The target, a bacteriophage protein from Pseudomonadota or possibly one domain of it: MAELVRSKTISLVKPIAHDASKTTYEVVELSEPTLLQVQQFYDEQTKSGSLSGMGLLIALVSGVPREAIKKMAFTDYKACEVYMMRFLAYSPTGDDGAK

The starting binder, a minibinder of 94 residues: SDEEFERLMREAERLLRRLPPDSEAYIRFKRVYEGVVQDHEDKIREYEALIRRLRAEGRLAEAAEAEEEYEIMLQFSRILLRQIIRQIEEALAQ

Here is the predicted structure of the unmutated complex.
């Protein structure tokens, strides 16, 4: 398991706009989620599916509005997803339940 | 083959059958469960195809990176199933 990087800046291939604030985001700054943000991810996943849950988590950790996150090019989204999965899959013992 | 993921699938399906089939809980958990399984299967095909292609093109450093991401994805899928199982167990306890 590679060492966890506790924050990462993802440069977007396609910048995203948030029309309400007239803001354009060219980067998404991701970080280690808080316990509350992880719980919000799981609650949203249960309610609306994994794609919706991960989109919410990206919005929460980056501070980018969810409406803008929904406009991400899917390849930019996948780069964010891969990074966030490292925290959600983290195990201090490396044990993921296989015994 | 991921024996642990398959074990978790069987556990989740066993627990789902204990919920009333017309209940909101059954419908919601079944939909989420099926989504996780489908996404897992799709990602397996995508990663295996990517790794195979990178190796065939001699892009071995990129293939190794993809293999590491693939292992992380497998761990994540197991975590998602364990969370669903826990939530079903909580619903059954109420």

The site spans two mostly helical stretches of the target, one bearing F41, Y42, Q45 and T46, the other K78, E81, V82, M85, R86 and L88, along with a loop around D96. The binder meets it with helices 2 and 3. All structures and binding effects described here come from computation rather than experiment, and they may be mistaken. Each trial alters the parent sequence, meaning the best design so far, and is compared with it.

Trial 1. What does F76I, on the binder's helix 3, do to the starting design?

Result: The modelled interaction gets much weaker. In the parent sequence, F76 rests against the hydrophobic target residues F41, M85 and L88. With isoleucine there, the binder cannot be placed reliably on the target. A shorter, branched side chain probably fails to cover the surface that the ring does. F76 stays.

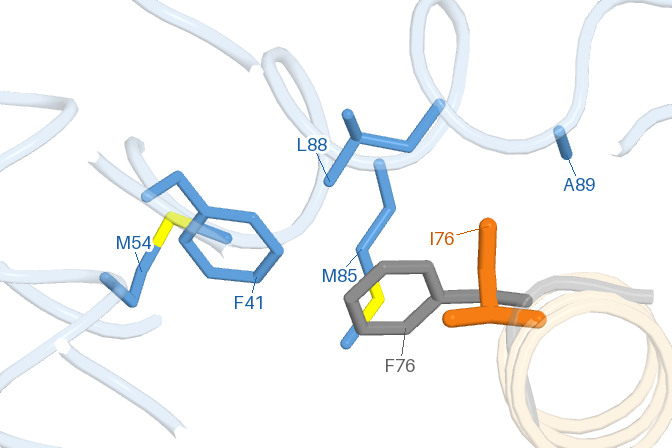
F76I beside target F41, M54, M85 and L88, with the old side chain gray, the new one orange and the target residues blue. The close-ups each come from a single predicted structure, whose polar contacts are dashed; the text follows the consensus of the predictions, so the two can differ.

Trial 2. What happens when E4S on helix 1 is combined with Q83L on helix 3?

Result: The pair weakens the modelled interaction and is dropped. Binder E4 only grazes target G97 and A98, while Q83 lies against target Y42. The variant has no dependable binding arrangement. Losing the polar amide at 83 is a plausible cause, given its closer contact, but the trial does not separate the changes.

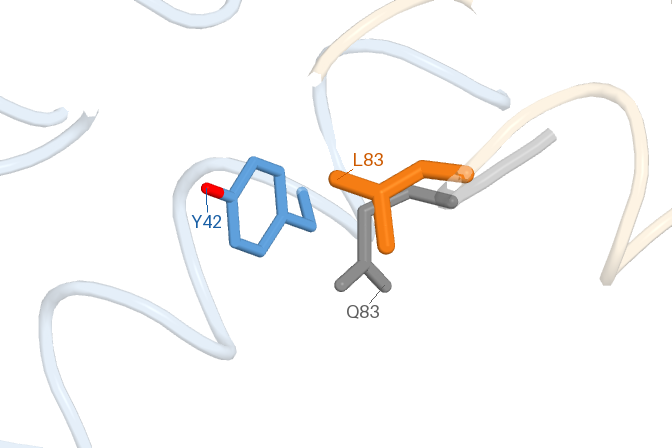
The binder's Q83L change next to target Y42.

Trial 3. How does the binder fare with I79M on helix 3?

Result: The modelled interaction is about the same. I79 lightly brushes target Y42 and L88, and the longer methionine settles against L88. Both side chains are hydrophobic, and the closer contact brings no clear gain, so the parent sequence keeps I79.

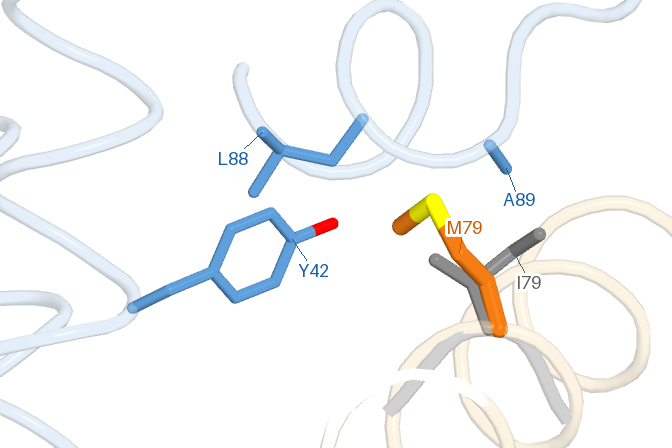
I79M with target Y42, L88 and A89.

Trial 4. What is the effect of F76M on the same helix?

Result: A weaker modelled interaction follows, and the change is set aside. No trustworthy placement emerges to show whether methionine reaches target F41, M85 and L88 as phenylalanine does. The cost is smaller than with isoleucine, perhaps because a long, flexible chain is a closer substitute for the ring.

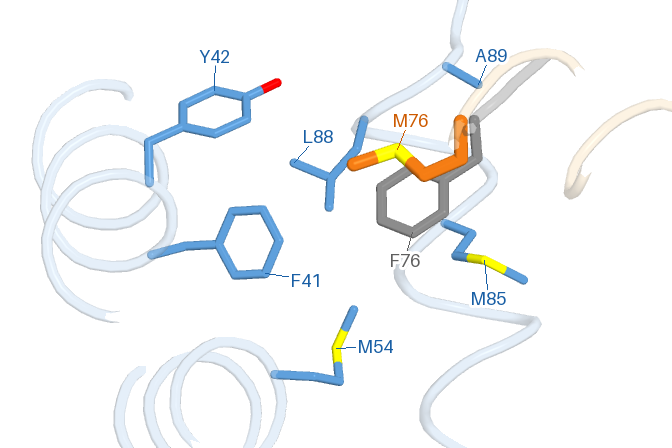
F76M among target F41, Y42, M54, M85 and L88.

Trial 5. And if that position takes histidine, F76H?

Result: The modelled interaction becomes far weaker, and the binder's position is again uncertain. Histidine keeps a flat ring, but a smaller and more polar one, which likely suits the oily surface of target F41, M85 and L88 poorly. The parent sequence stands.

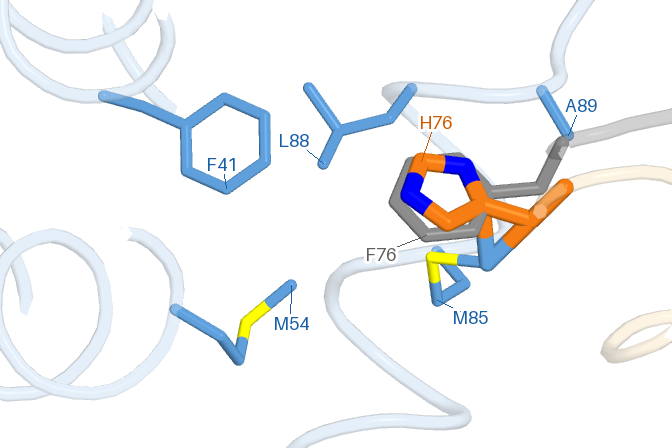
F76H facing target F41, M54, M85 and L88.

Trial 6. What comes of making F76W and Q83M together on helix 3?

Result: Together they make the modelled interaction much weaker, and neither is kept. The contacts of F76 with the target's hydrophobic patch and of Q83 with target Y42 give way to an unsettled complex. Tryptophan may be too bulky for the patch, but methionine also removes an amide, so the loss cannot be assigned to either alone.

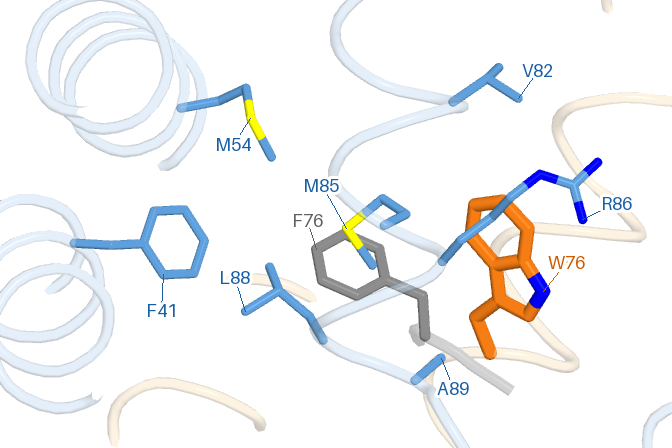
F76W with target F41, M54, V82, M85 and L88.

Trial 7. How does the design respond to E68P on helix 3?

Result: The modelled interaction weakens. E68 makes only glancing contact with target A2 and R86, yet the proline variant finds no reliable position on the target. Proline lacks the backbone NH used in helical hydrogen bonding, so it may distort a helix that carries much of the interface. E68 remains.

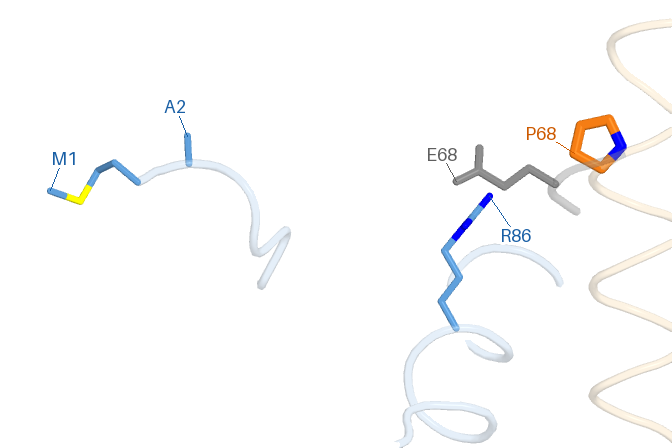
E68P near target M1, A2 and R86.

Trial 8. What do Q75K and Q83N, both on helix 3, do in combination?

Result: The modelled interaction gets much stronger, and both changes enter the parent sequence. Where Q75 lies against target D96, K75 hydrogen bonds to the backbone of target G94 and rests on D95, bringing a positive charge to an acidic loop. N83 keeps the contact with target Y42 and adds hydrogen bonds to the Y42 backbone and to Q45, suggesting that the shorter amide has a suitable reach.

Elsewhere, binder R28 gains a hydrogen bond to the backbone of target T46, binder V32 meets target G49, and binder I79 settles on target Y42. Neither change is tested alone, so the credit belongs to the pair.

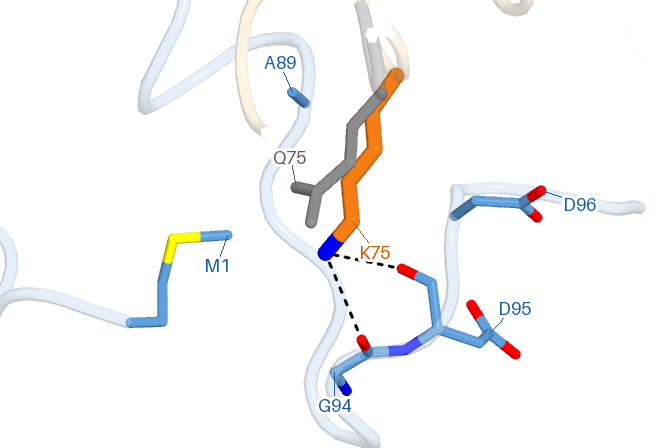
Q75K alongside target A89, G94, D95 and D96.

Trial 9. With K75 and N83 in place, what does R78Y on helix 3 do?

Result: It makes the modelled interaction weaker. Binder R78 forms a salt bridge with target D96, whereas tyrosine holds no lasting contact with the target. Binder K75 also loses its contact with target D95. The acidic loop seems to favor a positive partner here, and R78 is retained.

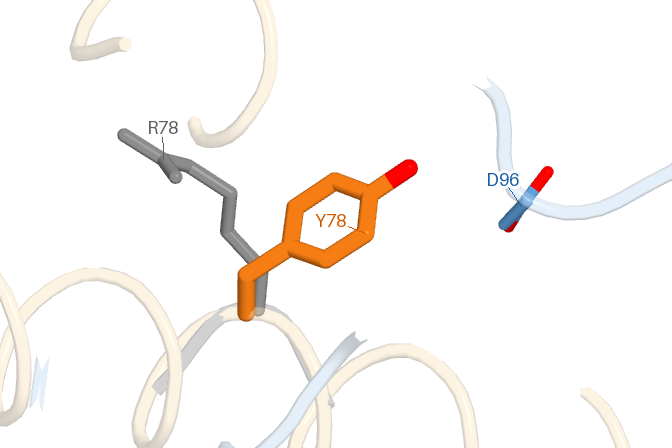
The binder's R78Y change beside target D96.

Trial 10. What follows from pairing E69Q with L80F on helix 3?

Result: The modelled interaction is far weaker, and the pair is discarded. In the parent sequence, E69 lies against target V82, while L80 nestles against target F41 and Q45 and hydrogen bonds to Q45 through its own backbone. The variant has no convincing placement. Phenylalanine could crowd the space that leucine fills, although the lost charge at 69 could also matter.

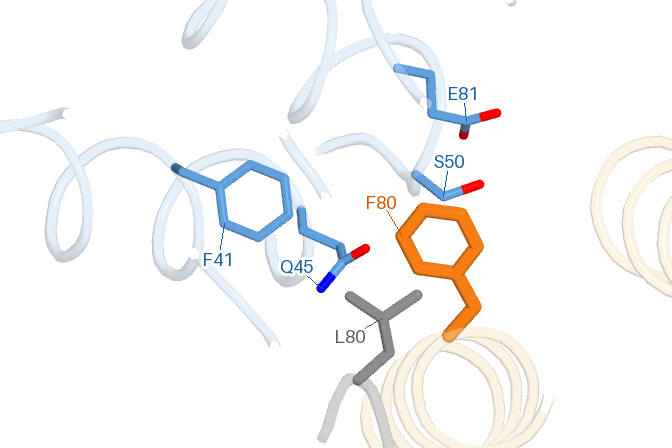
L80F with target F41, Q45, S50 and E81.

Trial 11. What happens with V36D on helix 2?

Result: The modelled interaction strengthens, and D36 joins the parent sequence. Valine hardly reaches target Q45 and S50, and its side chain cannot hydrogen bond. Aspartate bonds to both of those side chains and to the S50 backbone, which probably explains the gain. Binder V32 also picks up contact with target S48, and binder L80 with target S50. The contact between binder K75 and target D95 is lost, so it appears dispensable.

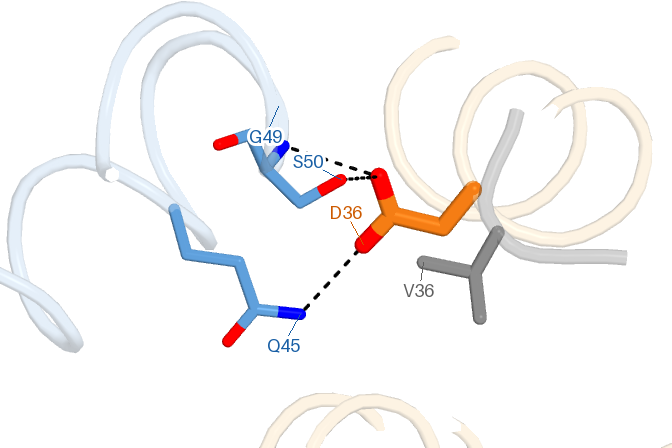
V36D next to target Q45, G49 and S50.

Trial 12. How does L80H on helix 3 affect the design that now carries D36?

Result: A much weaker modelled interaction leaves the parent sequence as it is. L80 sits against target F41, Q45 and S50, and with histidine the binder has no well-defined position. This single change shows that position 80 is sensitive in its own right. A rigid, polar ring presumably fits the space less well than an aliphatic side chain.

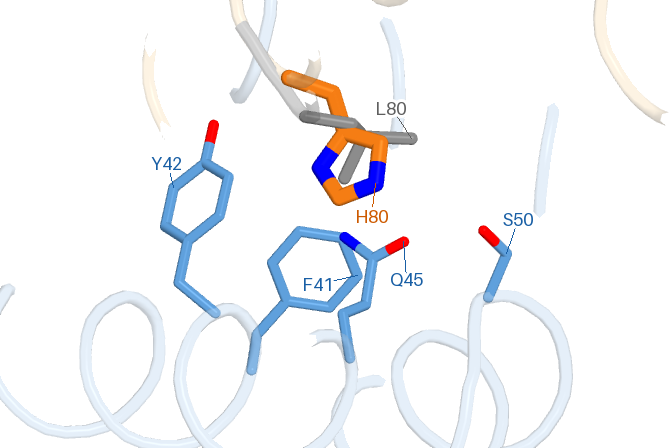
L80H among target F41, Y42, Q45 and S50.

Trial 13. What does E68D, on helix 3, do?

Result: The modelled interaction holds roughly steady. In the current parent sequence E68 forms a salt bridge with target R86, and the shorter aspartate preserves it. Binder V32 loses contact with target S48 at no evident cost. Either acid seems to serve, unlike the earlier proline, and E68 is kept.

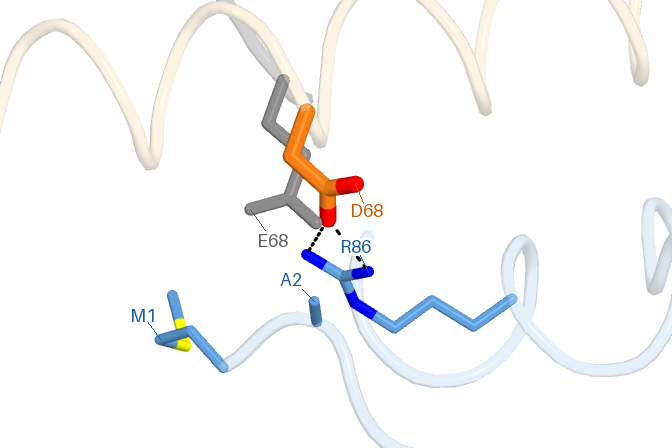
E68D near target M1, A2 and R86.

Trial 14. What is the effect of A61E, earlier in helix 3?

Result: There is essentially no difference in the modelled interaction. Neither alanine nor glutamate at this position keeps contact with the target, so the added charge probably has little to act on. The change is not carried forward.

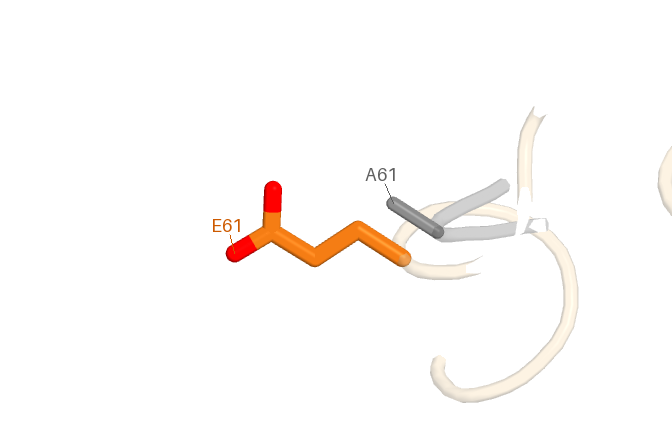
A61E on the binder, with no target residue near enough to be drawn.

Trial 15. How does the binder fare with K75G on helix 3?

Result: The modelled interaction gets weaker, so K75 stays. In this parent sequence the lysine lies against target D96, while glycine only skims target A89. Binder V32 also loses target S48, though that alone carries no clear cost in trial 13. Likelier causes are the removal of a positive side chain beside the acidic loop and the tendency of glycine to loosen a helix.

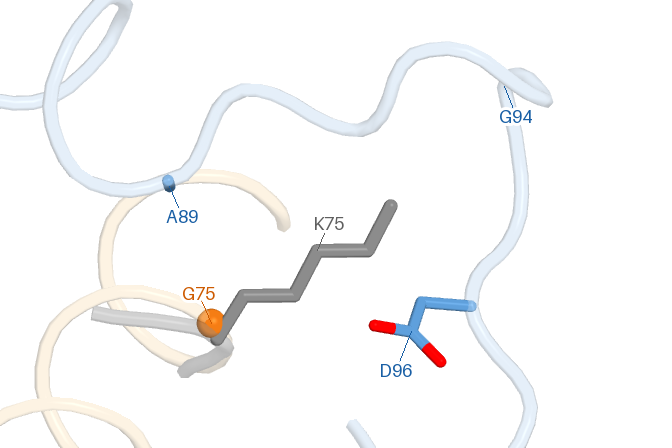
K75G with target A89, G94 and D96.

Trial 16. What happens when V32F on helix 2 accompanies L80R on helix 3?

Result: The modelled interaction weakens sharply, and the binder shifts on the target. F32 keeps valine's contacts with target S48 and G49 but loses T46. R80 forms a salt bridge with target E81 in place of leucine's contacts with target F41, Q45 and S50. Binder R28 loses its hydrogen bond to the target T46 backbone and its contact with K47, and binder D36 loses its bond to target Q45.

The new salt bridge apparently cannot repay these losses. Either larger side chain could drive the shift, and neither is adopted.

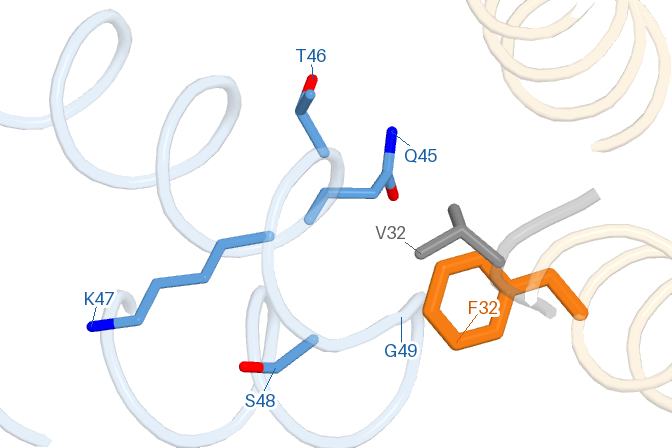
V32F beside target Q45, T46, K47, S48 and G49.

Trial 17. What comes of E89R, late in helix 3?

Result: The modelled interaction is much as before. Binder position 89 has no persistent target contact with either side chain, which probably explains why even a charge reversal matters so little. The parent sequence keeps E89.

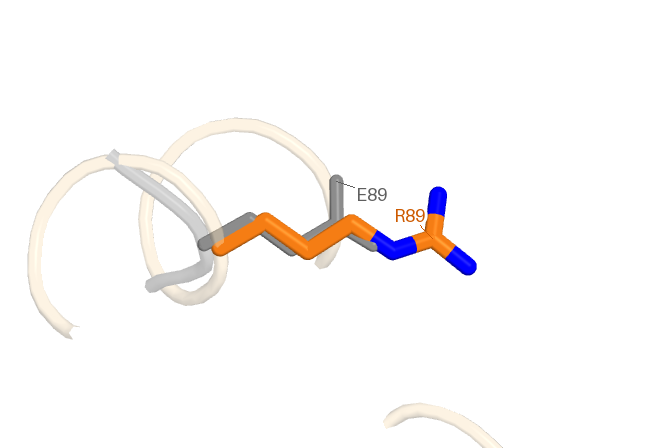
E89R on the binder, with no target residue within drawing range.

Trial 18. How does the design respond to Q87A on helix 3?

Result: The modelled interaction gets stronger, and A87 is carried forward. Q87 hydrogen bonds to target T46 in the starting design, but in the current parent sequence it simply rests against that residue, as alanine also does. The contacts therefore do not explain the gain. One possibility is that alanine, which favors helices, keeps the contact without having to immobilize a long polar side chain.

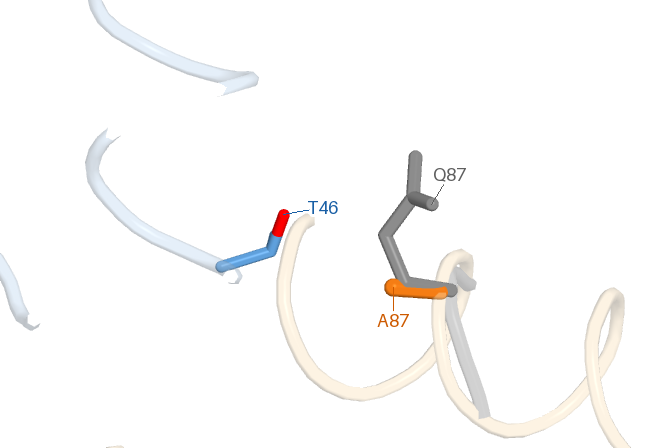
Q87A next to target T46.

The best design of the series carries V36D, Q75K, Q83N and Q87A, and its modelled interaction is much stronger than that of the starting binder, with a confidently predicted interface.

Its sequence: SDEEFERLMREAERLLRRLPPDSEAYIRFKRVYEGDVQDHEDKIREYEALIRRLRAEGRLAEAAEAEEEYEIMLKFSRILLRNIIRAIEEALAQ

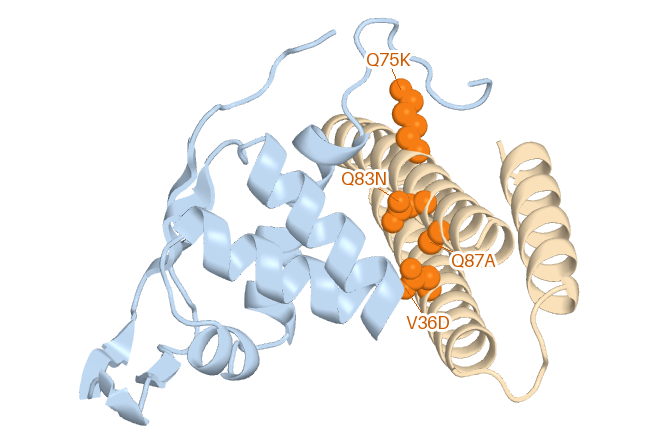
The whole final complex, with the target pale blue, the binder pale orange and the side chains that differ from the start as orange spheres.

For this target, the predictions favor a closely fitted hydrophobic center on the binder's helix 3. Phenylalanine at 76 covers target F41, M54, M85 and L88, and leucine at 80 meets target F41, Q45 and S50. Every variant that replaces either fares worse. Binder I72, M73 and I79 extend the nonpolar surface, and position 79 also tolerates methionine.

Around that center, the predictions favor short polar side chains that hydrogen bond to the target from Y42 to S50: aspartate at binder position 36 and asparagine at 83, the latter tested only together with K75. Alanine is preferred to glutamine at 87, beside target T46, which binder R28 and V32 also contact.

At the edges, the modelled complex pairs opposite charges, with binder K43, E46 and E68 facing target E81, K78 and R86 respectively. Of these binder positions only 68 is varied, and either acid suits it. Lysine at 75 and arginine at 78 outperform glycine and tyrosine respectively, plausibly because of the target's acidic loop, although in the final complex it is binder R82 that clearly contacts that loop.

The predictions argue against smaller or more polar residues at 76, histidine at 80, and helix-disrupting residues such as proline at 68 or glycine at 75. Bulkier side chains at 32, 76 and 80 are also suspect, though tested only in pairs. Changes away from the interface, at 61 and 89, offer no predicted benefit.